The target is pyridoxamine 5'-phosphate oxidase from Sphingomonas.

Target sequence: MLQPAIEILNAHRTMAVSTLRPDGWPQTTIVGYANDGWNVYFLILRNSQKFANIRHDDRISFAVASEAVELNTHKAVYVGAHAVEMTGEEERERGWRLLVDRHPNLVGFERPDPNVTALMRARCEHVSVLDYSIALGHTEALTVQADGTVTAIKPSEGEKWRPTPA

Starting binder sequence: GRAQYIPALAEAMASLNSDSPMGKRANKYKKQILKEGFEDGEELSDAQREVLESFDSLPEEDQERVSSLAAFIMGMDQQ

The two are predicted to dock like this:
Amino acid sequence: MLQPAIEILNAHRTMAVSTLRPDGWPQTTIVGYANDGWNVYFLILRNSQKFANIRHDDRISFAVASEAVELNTHKAVYVGAHAVEMTGEEERERGWRLLVDRHPNLVGFERPDPNVTALMRARCEHVSVLDYSIALGHTEALTVQADGTVTAIKPSEGEKWRPTPA
Amino acid sequence: GRAQYIPALAEAMASLNSDSPMGKRANKYKKQILKEGFEDGEELSDAQREVLESFDSLPEEDQERVSSLAAFIMGMDQQ
């Protein structure tokens, strides 16, 4: 039985990811990804601003959603995570295979050179699941631990709607 | 920008077939470009020109495949 956030992550191929510039301004870009449960994998250039941002401050935030034809079918996942570069050969190969499986246009290519690109992994830590099929604006907050344990953070009765901190 | 595009293109060409003469040239010029750097407004280096010329000489099918990987690496996923 799949967690709703995982169902949404499994069903998409791209995410809007925000990274922190050294001057404190966020930078948001669209990147292709693949996930294995709560672990998200993506490939970026070493000379990119987003790689430099992650080296400065490894906290990232990302959103996954599709455009809904009808508003009451809208679903989304908002995530806070720490991004790390995979440096071991086995984990790099696994991450690459996950990306190729999700992105058929990558089939037939050798894994890109680690001197030019960085294979990144981000474990979901703070998760907000949006599901308008339940009610307009319906959001559930989760905390995901390193061992995969999920803790639902339910508002107390009467708690106001508010942004989930990163 | 142009700083990411040409190295991404070279990487994609090398990744298509790294042992071919084209792949070996792509790797050579990729490494040279990374050492030299690239800034907006500069004239293209010989290595940068060689990557673009090598790309332009590829069959259209290979150009499409190479472009797809280069865009993916840059964060512009194609459908």

All the structures and binding effects described here are computed predictions, not measurements.

Is F72G a neutral change as far as binding goes?

Result: No, it is predicted to be very detrimental. In the starting binder, our first template, Phe72 extends from the fourth helix to meet the target's Gly32, Leu43, Leu99, His103 and Leu106. With glycine there, the variant cannot be placed reliably on the target. The ring probably anchors the binder in this largely hydrophobic pocket, and glycine may also loosen the helix.

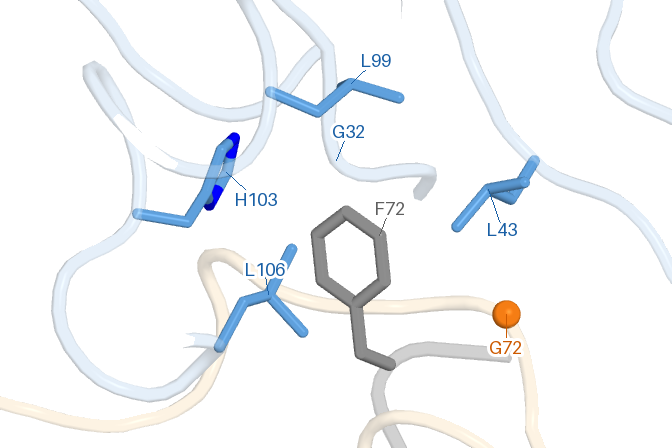
F72G beside target Gly32, Leu43, Leu99, His103 and Leu106, with the old side chain gray, the new residue orange and the target's residues blue. Each close-up shows one of several predicted models, with close polar atoms joined by dashes; some don't hold up in repeat predictions, and the text doesn't count them.

How does K30Y rate as a change to the binder?

Result: Harmful, most likely. Lys30, in the binder's second helix, forms a salt bridge with the target's Asp113 and rests against Val116. Tyrosine keeps only the Val116 contact. An unfavorable approach between binder Glu11 and Asp113 also disappears, but apparently this does not make up for the lost charge pair.

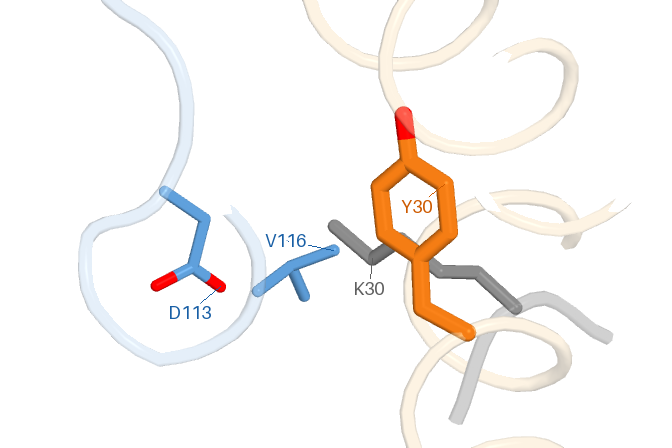
K30Y with target Asp113 and Val116.

Which is predicted to bind more tightly, the Q4E variant or the template?

Result: Neither; they look equivalent. Gln4, in the binder's first helix, lies against the target's Leu45 and hydrogen-bonds to the backbone of Asn47. Glutamate gives up that bond, keeps Leu45 and adds a contact with Ser48. The trade seems even, and Gln4 stays.

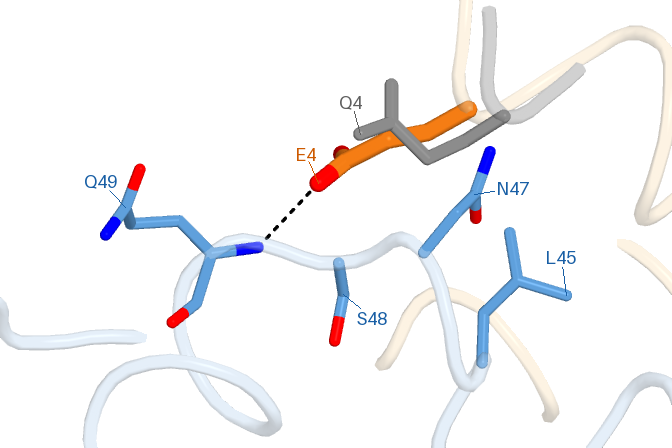
Q4E with target Leu45, Asn47, Ser48 and Gln49.

Are Q4H and E11R, made together, neutral for binding?

Result: No, the pair is predicted to be strongly detrimental. Like Gln4, Glu11 belongs to the first helix. It sits against the target's Pro112, Asp113 and Val116 and hydrogen-bonds to the Asp113 backbone. Arginine might seem a natural partner for that aspartate, yet no dependable complex emerges. It may be too long for the site, or His4 may be responsible; this variant cannot separate them.

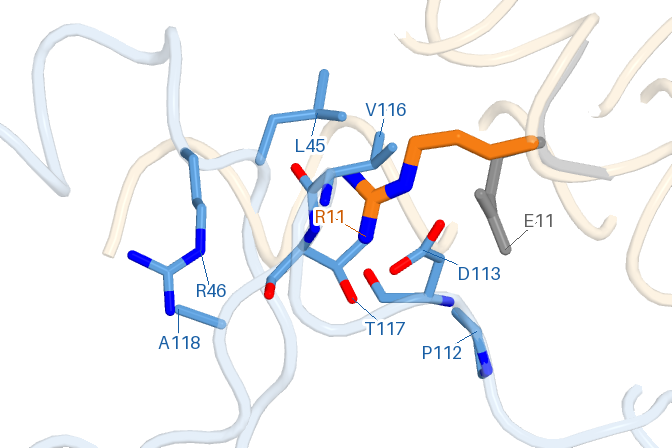
E11R, with the variant laid onto the earlier design's pose, near target Leu45, Pro112, Asp113 and Val116.

How should we rate L69M?

Result: Beneficial, according to the prediction. Leu69, in the binder's fourth helix, touches only the target's Phe109. Methionine keeps that contact and also reaches Trp96 and Pro112, suggesting that a longer, flexible side chain fits this hydrophobic patch better. Elsewhere, binder Ser18 loses its backbone hydrogen bond to Glu110, and binder Ile73 loses touch with Thr117. This variant becomes the template.

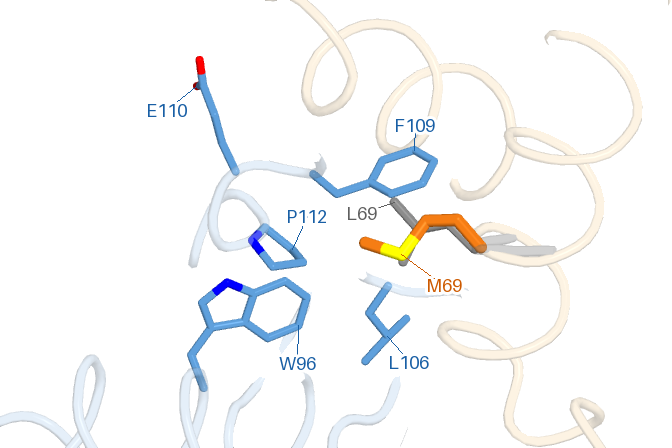
L69M with target Trp96, Leu106, Phe109, Glu110 and Pro112.

Compare the variant carrying A3S and E11Q with the template: which should bind more tightly?

Result: The variant is predicted to. Ser3, near the start of the first helix, makes the same backbone hydrogen bond to the target's Asn47 as alanine does. Gln11 preserves glutamate's contacts and its bond to the Asp113 backbone, without setting a negative charge beside that aspartate. Binder Ser15 and Ser18 also gain hydrogen bonds to the target's Glu110. Relief of charge repulsion is a plausible reason for the gain, though neither change is tested alone. Both enter the template.

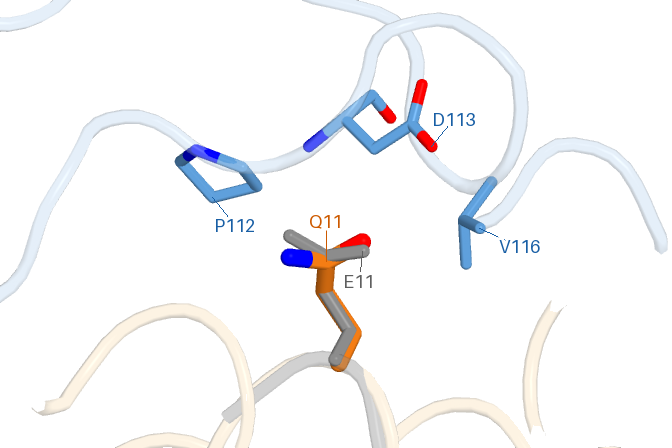
E11Q with target Pro112, Asp113 and Val116.

Is M76A neutral as far as binding goes?

Result: Yes, it is predicted to be neutral. Met76, in the binder's C-terminal loop, only grazes the target's Ile30. Alanine settles against Thr29 and Ile30 and forms a backbone-to-backbone hydrogen bond with the latter. These added contacts bring no clear benefit, so the template keeps Met76.

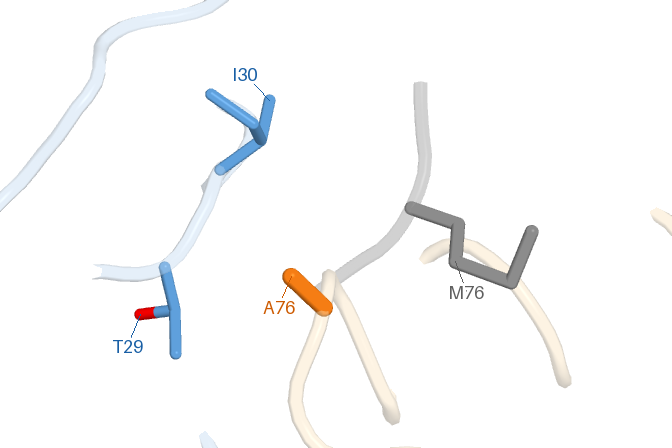
M76A, with the old binder laid onto the new pose, beside target Thr29 and Ile30.

How do F72M and Q79M rate as a pair?

Result: Very harmful, most likely. Binder Met72 still meets the target's Gly32, His103 and Leu106, but trades Leu43 for Leu99. At the binder's C-terminus, Gln79 contacts the target's Arg13 and hydrogen-bonds to it through its backbone, whereas Met79 finds no lasting partner. Binder Ala8 also leaves Leu45, while Gln4 and Ile73 pick up Ser48 and Thr117, respectively. Losing the rigid ring, the Arg13 contact or both could account for the drop.

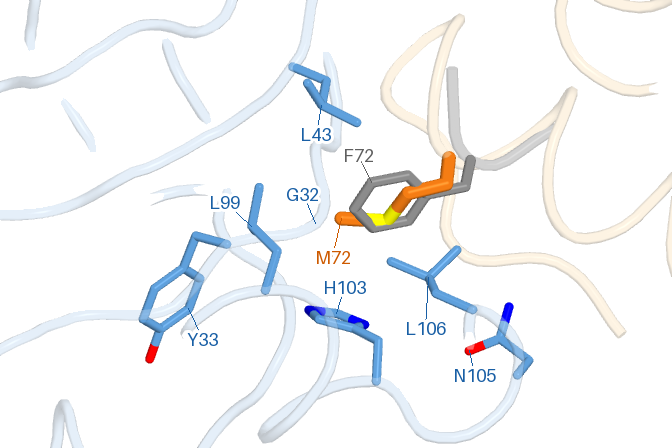
F72M with target Gly32, Leu43, Leu99, His103 and Leu106.

Which has the stronger predicted binding, the template or a variant with G75L and Q79D?

Result: The template, by a wide margin. Binder Gly75, in the C-terminal loop, brushes the target's strand at Ile30 and Val31. Leucine may crowd that strand or disfavor a backbone shape that glycine allows. Asp79 could in principle pair with the target's Arg13, but the modelled binding position is too uncertain to assign contacts, or to blame either change alone.

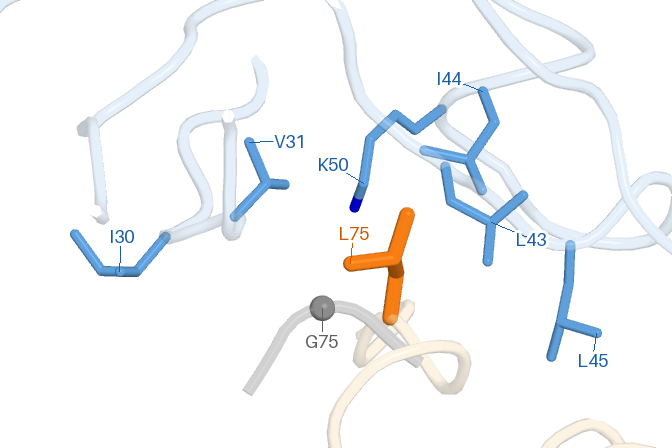
G75L with target Ile30, Val31, Leu43, Ile44, Leu45 and Lys50.

Is the combination of Q11M and S15D neutral for binding?

Result: No, it is predicted to be highly detrimental. In the template, both first-helix residues hydrogen-bond to the backbone of a target loop, Gln11 at Asp113 and Ser15 at Glu110. Ser15 also nestles against Phe109. Methionine's side chain cannot replace glutamine's bond, and aspartate brings a negative charge toward Glu110. Either could explain why the variant finds no convincing place on the target.

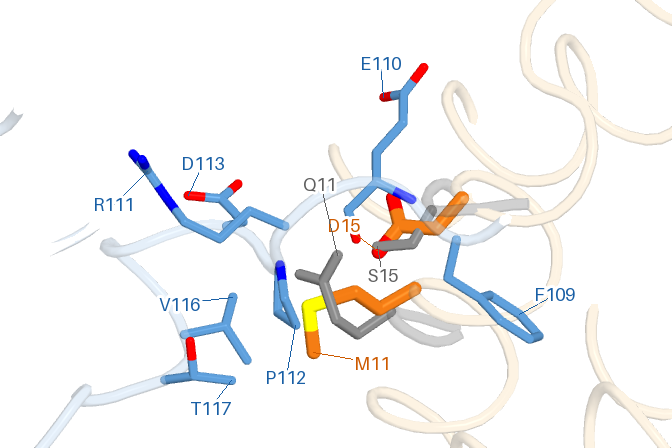
S15D and Q11M with target Phe109, Glu110, Pro112, Asp113 and Val116.

What rating does I73V earn?

Result: Harmful, by prediction. Ile73, in the binder's fourth helix, leans on the target's Leu45, and valine does too, so the contacts alone do not explain the loss. Being a carbon smaller, valine may cover this hydrophobic spot less fully.

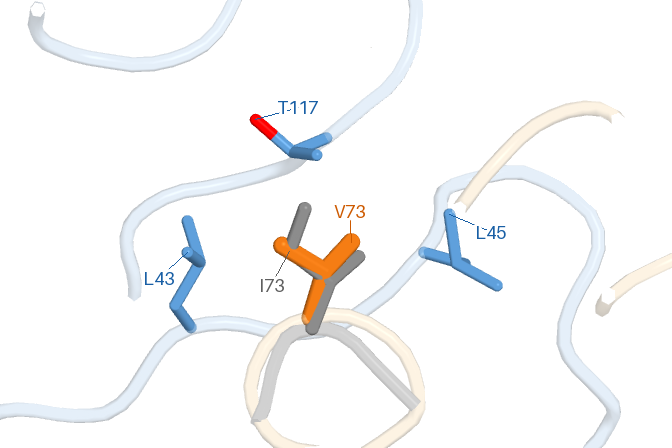
I73V with target Leu43, Leu45 and Thr117.

Set the M69Y variant against the template: which is expected to bind more tightly?

Result: The template is. Binder Tyr69 keeps the target's Phe109, adds Leu106 and hydrogen-bonds to the Glu110 backbone, but gives up Trp96 and Pro112. Binder Met74 gains a contact with Leu45, while Ser15 and Ser18 each lose a hydrogen bond to Glu110. Since both leucine and tyrosine miss Trp96 and Pro112, methionine's advantage probably lies in flexible reach rather than bulk.

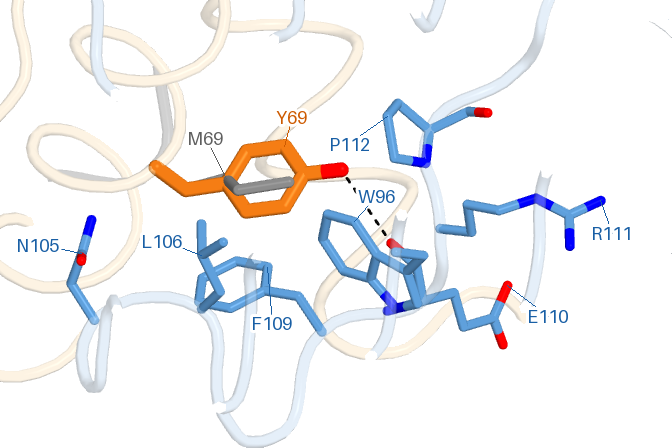
M69Y with target Trp96, Leu106, Phe109, Glu110 and Pro112.

Is P7I a neutral change for binding?

Result: No, it is predicted to be beneficial. Pro7, in the binder's first helix, only skims the target's Asn47 and Val116, and isoleucine adds just a light touch on Leu45. Binder Gln4 gains a hydrogen bond to the Asn47 backbone, while Ser3 and Ser18 lose backbone hydrogen bonds and Ala8 leaves Leu45. The contacts offer no clear explanation; removing proline may let the helix form more regularly. Ile7 joins the template.

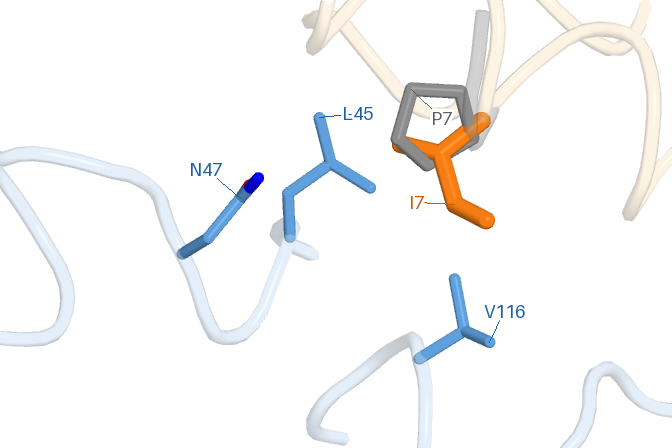
P7I with target Leu45, Asn47 and Val116.

How does Q11L rate for binding?

Result: Harmful, most likely. Binder Leu11 retains only the target's Val116, losing Pro112, Asp113 and the hydrogen bond to the Asp113 backbone. Nearby, binder Ser15 loses side-chain contact and a hydrogen bond with Glu110, although Phe72 regains Leu99. Made alone, this change suggests that glutamine's polar tip helps hold the first helix against the target loop.

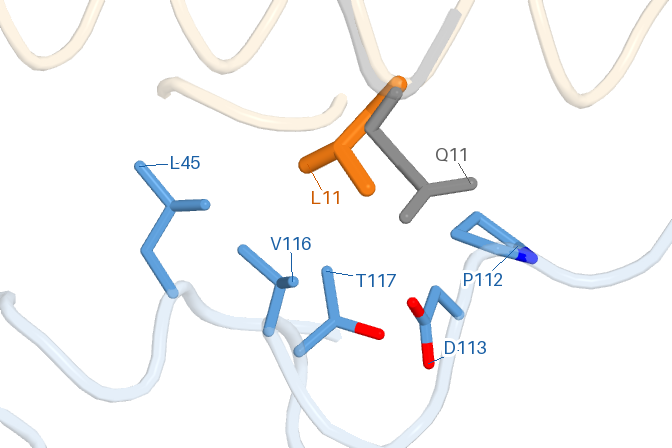
Q11L with target Leu45, Pro112, Asp113, Val116 and Thr117.

Between the F72L variant and the template, which is predicted to bind more tightly?

Result: The template. Binder Leu72 touches the target's Gly32 and Leu106 but falls short of Leu43 and His103. Its neighbors make new contacts, Met69 with Leu106 and Ile73 with Thr117 and the Leu45 backbone, without making up the difference. Hydrophobicity alone seems insufficient in a pocket that suits phenylalanine's broad ring.

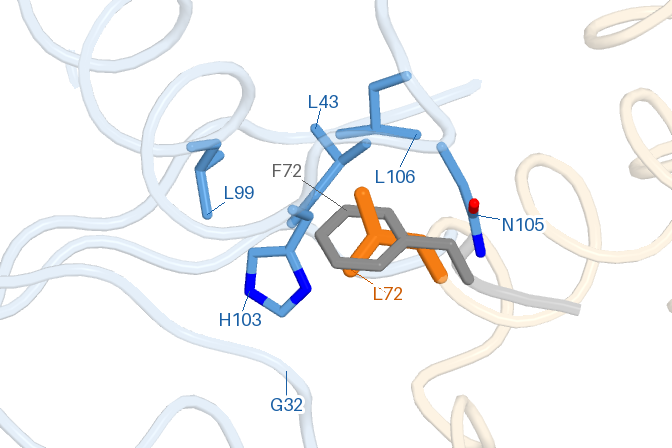
F72L with target Gly32, Leu43, Leu99, His103 and Leu106.

The best design overall carries A3S, P7I, E11Q and L69M. It is predicted to bind far better than the starting binder, and its interface is modelled with confidence.

Final binder sequence: GRSQYIIALAQAMASLNSDSPMGKRANKYKKQILKEGFEDGEELSDAQREVLESFDSLPEEDQERVSSMAAFIMGMDQQ

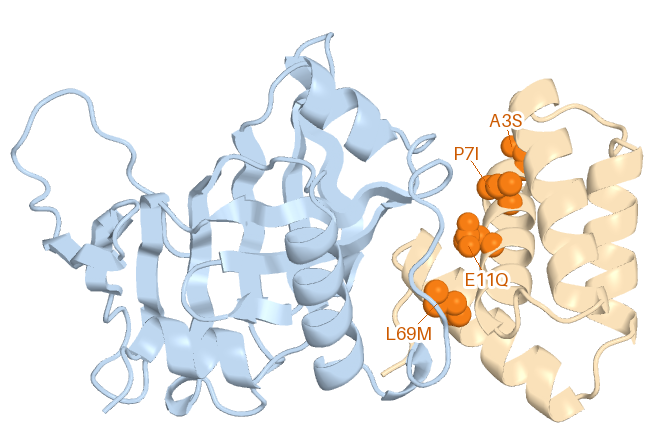
The whole final complex, with the target pale blue, the binder pale orange and the side chains that differ from the start as orange spheres.

For this target, the predictions favor a hydrophobic anchor on the binder's fourth helix. That means an aromatic Phe72 against the target's Gly32, Leu43, His103 and Leu106, a flexible Met69 reaching Trp96, Phe109 and Pro112, and Ile73 covering Leu45. Smaller side chains at 72 or 73 fare worse, as does tyrosine at 69.

Along the target's acidic loop, they favor polar partners: an uncharged Gln11 bonding to the Asp113 backbone, a small Ser15 at Glu110, and a positive Lys30 paired with Asp113. Isoleucine is preferred to proline at binder position 7, while position 4 tolerates glutamate and position 76 tolerates alanine.

The predictions argue against leucine at binder position 11 and against giving up the salt bridge at 30. Arginine or methionine at 11, aspartate at 15, bulk at 75 and replacements for Gln79 also call for caution, though each appears only alongside another change.